The target was aspartate 1-decarboxylase.

Target sequence: MLRSKIHRATVTETRLDYEGSITIDENLVEKSGMWNGEKVLVADVNNGNRFETYILPGKRGSGIIAINGASAHLCKEGDKVIIMGFELTDEPIRAHVLLVDGTNKISRELVY

Starting binder sequence: VKELVRRMRRMAFEMLTVAQGRYGRAERRKARRGDSEEGRRDAAEIAMLRRMIEMLQDMVEMLHEIEEALNA

Predicted structure:
């Protein structure tokens, strides 16, 4: 079940020579209820590519969204992405969704 | 050295996935079971898992810092 989402964040960097991960401004990680090290699904809105990766915390307030590792071939700097965290459960859970602006600052927070 | 560091980070990420999943399930069980004997066991599991998750998160961050230094 979907647990958390960061909707339409802007990719700020792509870095190939790293183990697969996504570096996300720690403010966004915390506000979304995602975990450092959590496995997430990333969907690139601009090209339709999808991949799984793991969260690393980025500098607070920086707006960083860096795609690290081989997945960096699937995104370009400036692309919009949807970052989704899931929980394996058969119980109902409430999803926490962040909408962000072009600088990856939180513009709206939704709880379902 | 780079490959070894990357392998260690992948292992830590995989352990985090397991521990975080168990943490979420234990929290939901605790919410249902309250202050029962079963609920107190859930609370103990939650505390142990939180510490484990924090240690693994620290490992992942340190290994990433090492990888950044190696790529510099």
């Amino acid at each position: 079940m979907l647990r958390s989402k960061i909707h339409r964040a802007t990719v700020t960097e792509t870095r190939l020579d790293y183990e697969g991960s996504i570096t996300i401004d720690e403010n966004l990680v915390e506000k979304s209820g995602m975990w450092n090290g959590e496995k997430v699904l990333v969907a690139d809105v601009n090209n339709g590519n999808r991949f799984e990766t793991y969260i690393l915390p980025g500098k607070r307030g920086s707006g960083i969204i860096a795609i690290n590792g081989a997945s960096a071939h699937l995104c370009k700097e400036g692309d919009k992405v949807i970052i989704m965290g899931f929980e394996l459960t058969d119980e109902p859970i409430r999803a926490h969704v962040l909408l962000v602006d072009g600088t990856n600052k939180i513009s709206r927070e939704l709880v379902y | 050295v780079k490959e070894l560091v990357r392998r260690m980070r992948r292992m830590a990420f995989e352990m985090l996935t397991v521990a975080q999943g168990r943490y979420g399930r234990a929290e939901r069980r605790k919410a249902r079971r309250g202050d029962s004997e079963e609920g107190r066991r859930d609370a103990a599991e939650i505390a142990m898992l939180r510490r484990m998750i924090e240690m693994l998160q620290d490992m992942v961050e340190m290994l990433h810092e090492i990888e950044e230094a190696l790529n510099a």

All structures and outcomes described here were predicted by a structural model, and none was verified by measurement.

Under G24W, the first trial, predicted affinity for the target went up. Glycine at this spot on the binder's first helix had only grazed target E87, whereas tryptophan lay against target R3, W35, E38 and E87. Its broad ring probably covered surface that glycine had left open. Binder R28 also reached target I93, and the variant became the working design.

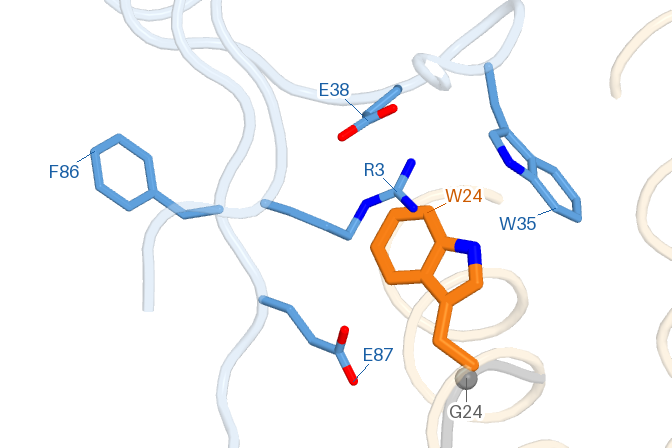
G24W beside target R3, W35, E38 and E87, with the old side chain in gray, the new one in orange and target residues in blue. Here and below, any dashes link polar atoms that lie close in one sampled model; a bond that most other predictions lack is treated as absent in the text.

The second trial combined K2E, L16M, R32E and E61M, which sharply lowered predicted affinity. Binder K2 and R32 had formed salt bridges with target D17 and E91, so glutamates there may have turned attraction into repulsion. Binder L16 had rested on target G37, and binder E61 had hydrogen-bonded to target N36. No reliable placement emerged for the variant, and the swaps were dropped.

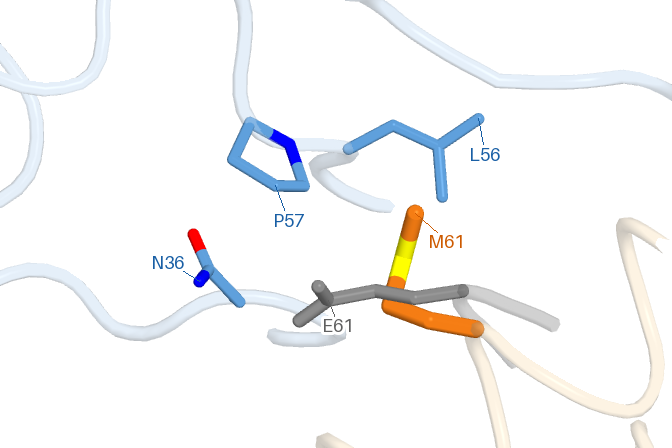
E61M with target N36, L56 and P57.

The modelled effect of Y23L, W24R, E68M and N71D was much weaker engagement than in the working design. The binder lost the aromatic rings that had met target W35 and the glutamate that had paired with target R15. The new arginine may also have been repelled by target R3, and the new aspartate by target D17, but the complex was too uncertain to show this.

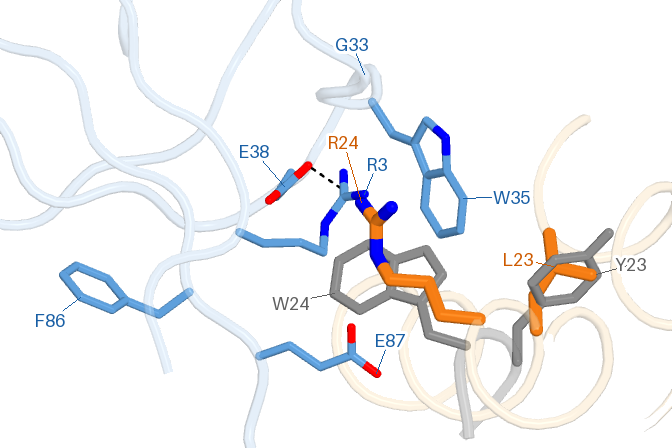
W24R and Y23L near target R3, W35, E38 and E87.

With R28P and I53L, the predicted complex seemed far more loosely bound, and had no dependable arrangement. Binder R28 had paired with target E87 and E91, while binder I53 had leaned on target W35. Proline removed the charge and, lacking a backbone amide hydrogen, could have distorted the first helix, although its effect was not separated from the leucine's.

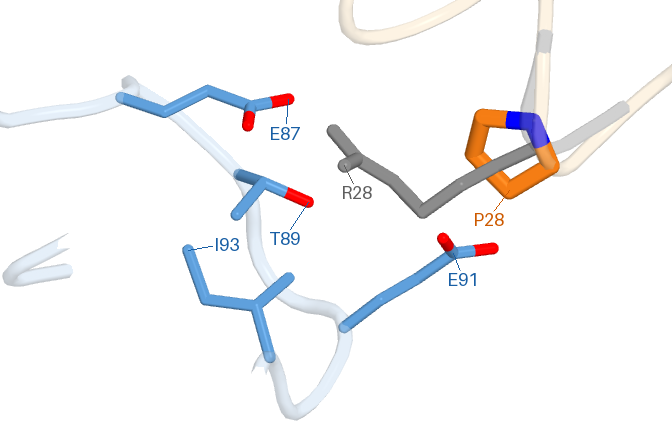
R28P laid onto the earlier design's pose, near target E87, E91 and I93.

E61V and H64Q, both on the second helix, made a looser binder than the working design in the prediction. Binder V61 stayed against target P57 but could not keep glutamate's hydrogen bond to target N36. Binder Q64 retained histidine's contact with target L56 and lost the one with Y18. These losses, with nothing gained in return, may together have explained the decline.

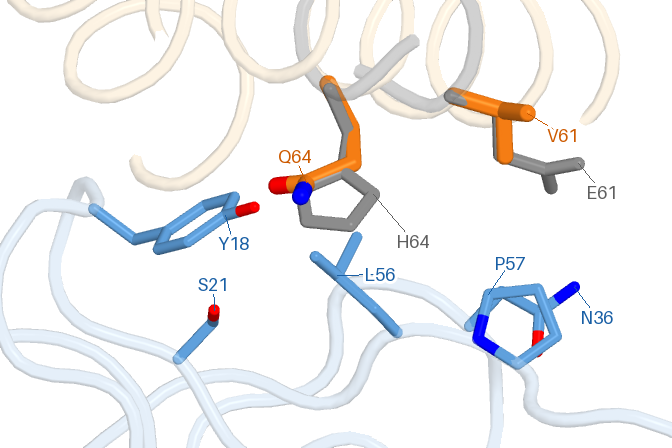
H64Q and E61V with target Y18, N36, L56 and P57.

Under V18E and H64Q, computed affinity fell steeply, and the binder could not be placed with confidence. Binder V18, on the first helix, had made no consistent target contact, so lost contacts could not explain any cost there. A charge at that position might have disturbed the binder's own packing, but the trial also replaced the histidine that had met target Y18 and L56.

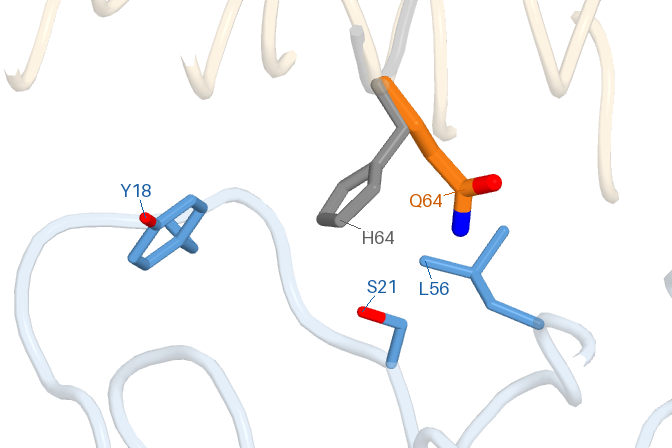
H64Q overlaid on the earlier design's pose, beside target Y18, S21 and L56.

The seventh trial paired T17D with Q20W, and they greatly lowered predicted affinity. Binder Q20 had lain against target W35 and hydrogen-bonded to the backbone of target N36, while binder T17 had only brushed target K39 and Y54. Tryptophan may have been too bulky here, and aspartate is generally a poor helix former. There was no trustworthy structure against which to check either idea.

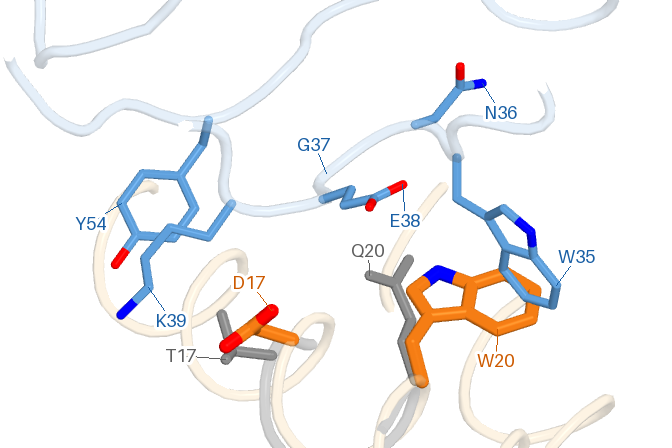
Q20W and T17D on the earlier design's pose, with target W35, N36, K39 and Y54.

The predicted effect of L16V and E67M was engagement comparable to the working design's. Valine still met target G37, while methionine gave up glutamate's contact with target Y18 and touched target E19 without hydrogen-bonding to it. Binder K2 and R6 lost their salt bridges to target D17, but binder R6, R9 and E14 gained polar links to target E19, G20 and Y54, respectively. The changes apparently balanced, and neither swap was kept.

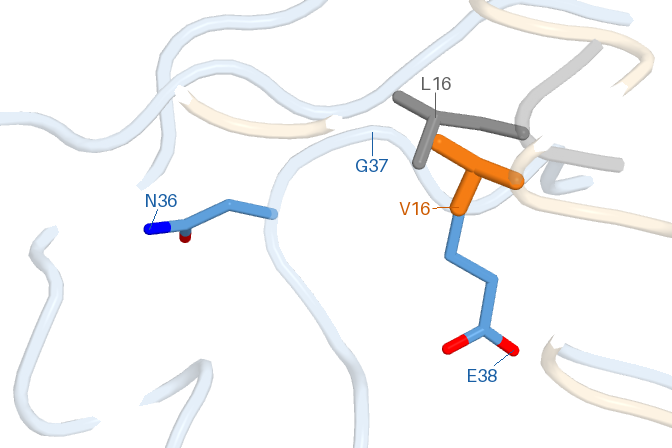
L16V next to target N36, G37 and E38.

With F13N and Q57M, the modelled complex seemed much more loosely bound, and its geometry was unresolved. Binder F13, on the first helix, had nestled among target S21, G37, Y54 and L56, a largely nonpolar patch that a small amide would probably cover poorly. Methionine also could not reproduce the hydrogen bond from binder Q57 to the backbone of target N36.

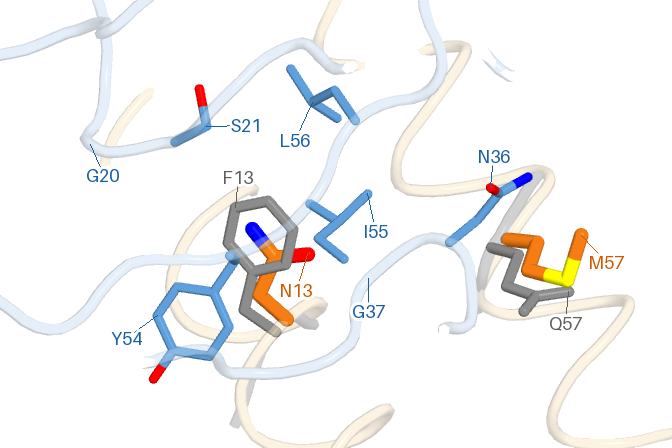
F13N and Q57M laid onto the earlier design's pose, among target S21, N36, G37, Y54 and L56.

F13H, E14R, R32H and I53L were predicted to make a far looser binder. They put a more polar ring where binder F13 had met target Y54 and L56, reversed a charge near that tyrosine, removed the arginine paired with target E91 and reshaped a side chain facing target W35. With no credible bound structure, the damage could not be assigned to any one swap.

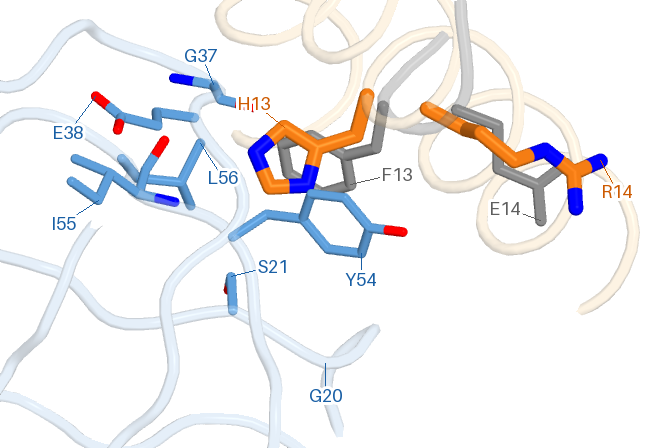
F13H and E14R on the earlier design's pose, near target G37, E38, Y54 and L56.

Under R9Q and H64Q, predicted affinity went up. Binder Q9 touched target E19 much as arginine had. Binder Q64 again kept target L56 and lost Y18, but this time its amide hydrogen-bonded to the backbone of target P57, and binder R28 also settled against target E91. The new bond may have helped, though H64Q had appeared in weaker variants and could not take the credit alone. Both swaps joined G24W in the working design.

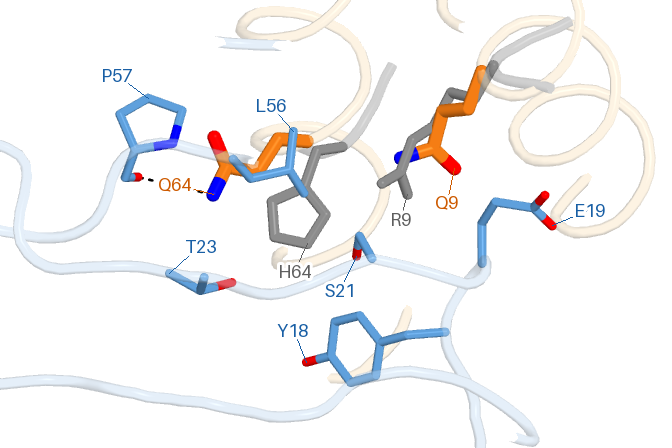
H64Q and R9Q with target Y18, E19, L56 and P57.

The twelfth trial brought in F13I, Y23K, V60P and E67Q, which cut computed affinity heavily. Binder I13 still reached target Y54 and L56 but left G37, and binder K23 lost tyrosine's hold on target W35. Binder P60 met target Y18 and L56, while binder Q67 hydrogen-bonded to target D17. The whole binder shifted, drawing its W24 away from target R3 and E38. Lost aromatic packing and a proline within the second helix were both plausible causes.

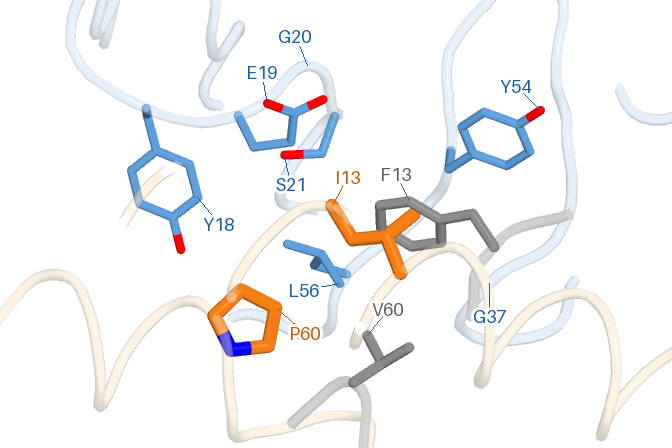
F13I and V60P among target Y18, E19, G37, Y54 and L56.

The modelled effect of A31R, V60I, E61V and E67Q was improved engagement. Binder A31 had made no lasting contact, but arginine reached target E91 to form a salt bridge, a plausible source of the gain. Binder I60 only skimmed target G37 and L56. Binder V61 and Q67 stayed against target P57 and Y18, respectively, without the glutamates' hydrogen bonds.

Elsewhere, binder F13, Q20 and Q64 gained packing against target S21, E38 and Y18, in that order. Binder R6 and Q20 lost hydrogen bonds to the target backbone, and binder Q9 eased away from target E19. No single contribution was isolated, and all four swaps entered the working design.

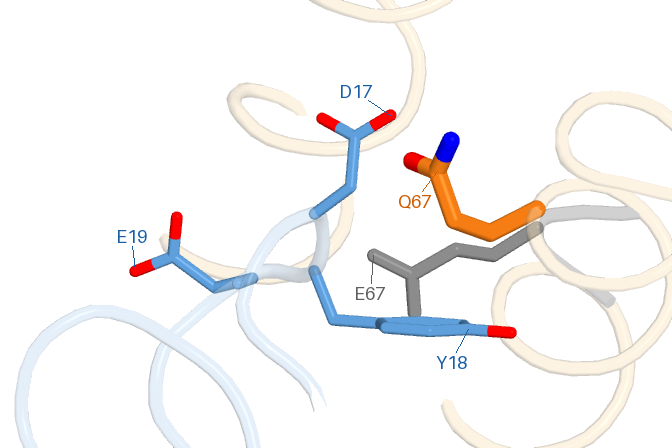
E67Q beside target D17, Y18 and E19.

With Q20R alone, the predicted complex seemed more loosely bound. Arginine kept glutamine's packing against target W35 and E38 and even formed a salt bridge with the latter, but it brought a positive charge close to target R3. Binder L16 also lost target G37. These costs apparently outweighed both the salt bridge and the packing gained by binder Q9 and I60, so glutamine stayed.

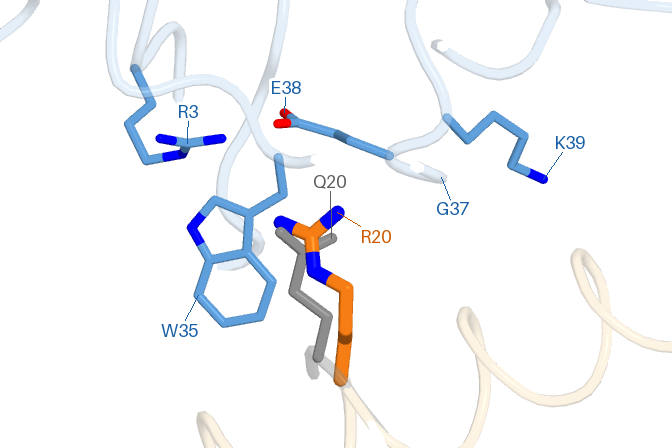
Q20R with target R3, W35, G37 and E38.

R10H, L16M, W24T and Q57R made a much looser binder than the working design, by prediction. Several contacts looked favorable: binder H10 hydrogen-bonded to target E19, binder M16 kept target G37, and binder R57 traded a hydrogen bond to the backbone of target N36 for a salt bridge with target E26. Binder T24, however, kept target E87 but no longer reached R3. Given the earlier gain from G24W alone, losing the large ring was a likely contributor.

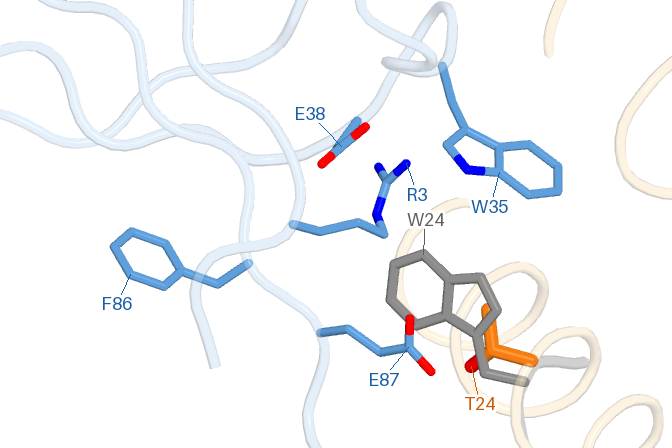
W24T near target R3, W35, E38 and E87.

Under Q9D, R10L, R28K and N71K, expected affinity dropped a long way, and no convincing binding mode remained. The first two swaps added an acid and removed a base near target E19, which may have been electrostatically unfavorable. The lysines replaced binder R28, which had paired with target E87, and binder N71, which had hydrogen-bonded to the backbone of target D17. Both ends of the interface were thus altered at once.

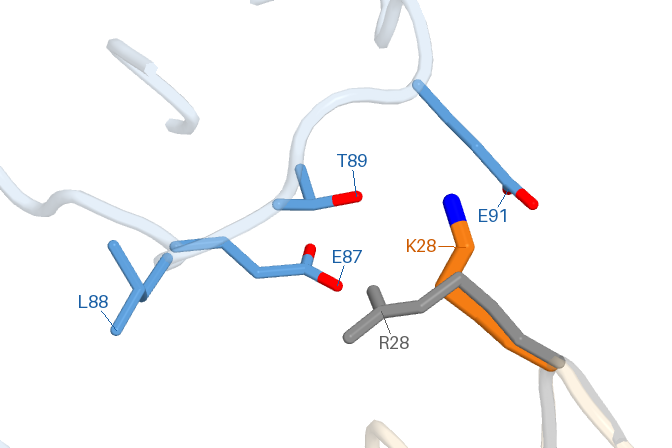
R28K overlaid on the earlier design's pose, with target E87, T89 and E91.

The seventeenth trial tested Q9Y with F13M, and the pair lowered predicted affinity severely. Binder Q9 had made only glancing contact with target E19 and L56, whereas binder F13 had been seated against target S21, G37, Y54 and L56. Flexible methionine may have been a poor substitute for a flat ring, or tyrosine may have crowded the site. The modelled placement was too doubtful to tell.

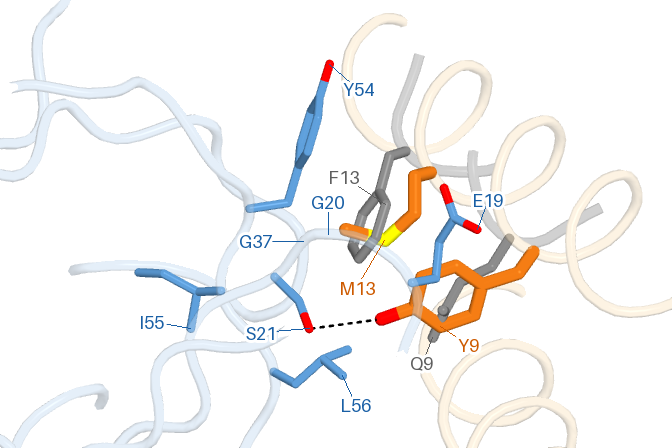
F13M and Q9Y among target E19, S21, G37, Y54 and L56.

The computed effect of F13H and R50K was greatly reduced engagement. Binder position 50 had no persistent target contact with either side chain, which pointed toward F13H without proving it responsible. Histidine kept target G37 and Y54, and added a hydrogen bond to the G37 backbone, but lost target S21 and L56. Binder Q57, V61 and Q64 also lost packing along the second helix. The polar bond seemingly could not replace phenylalanine's nonpolar coverage, and the working design stood.

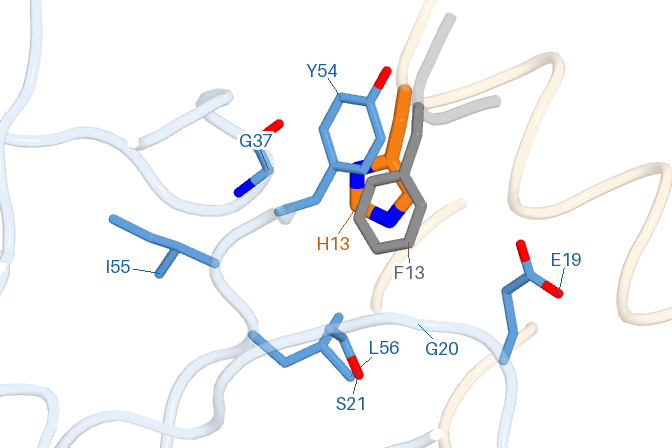
F13H with target S21, G37, Y54 and L56.

The best design overall came from the thirteenth trial and carried R9Q, G24W, A31R, V60I, E61V, H64Q and E67Q. It was predicted to bind far better than the starting binder, with a confidently modelled interface.

Final binder sequence: VKELVRRMQRMAFEMLTVAQGRYWRAERRKRRRGDSEEGRRDAAEIAMLRRMIEMLQDMIVMLQEIQEALNA

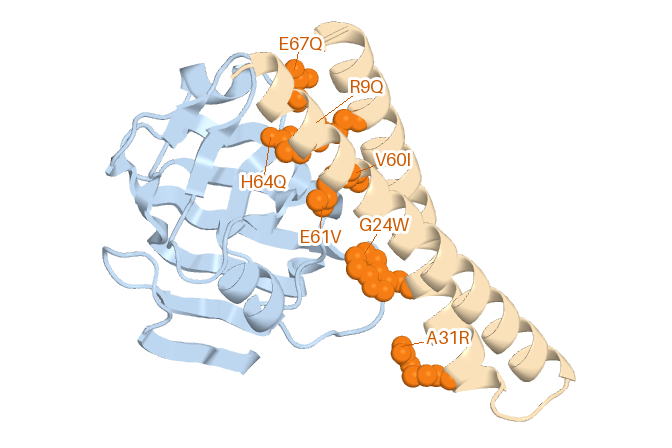
The whole final complex, with the target in pale blue, the binder in pale orange and side chains that differ from the start as orange spheres.

The predictions favored aromatic side chains along the binder's first helix. Binder F13 covered the patch around target Y54 and L56, and every variant that replaced it fared far worse, although each carried other swaps. Binder W24, against target R3 and E87, was the only gain traced to a single swap. Binder Y23 and I53 supplied nonpolar packing against target W35, and at neighboring binder position 20 neutral glutamine did better than arginine.

They also favored positive charges facing the acids at both ends of the site, with binder K2 and R6 at target D17, binder R28 at target E87 and binder R31 at target E91. On the second helix, binder Q57 and N71 offered amides to the target backbone, and binder E68 paired with target R15. Binder positions 61, 64 and 67, lying over target P57, L56 and Y18, accepted valine or glutamine as in the final design, though results depended on the accompanying swaps.

The predictions argued against shrinking the aromatic side chains or making them polar, putting proline in either helix, and placing like charges near target R3, D17 or E91, with most of that evidence coming from combined swaps. An added hydrogen bond or salt bridge was no assurance of better predicted binding when nearby packing was lost.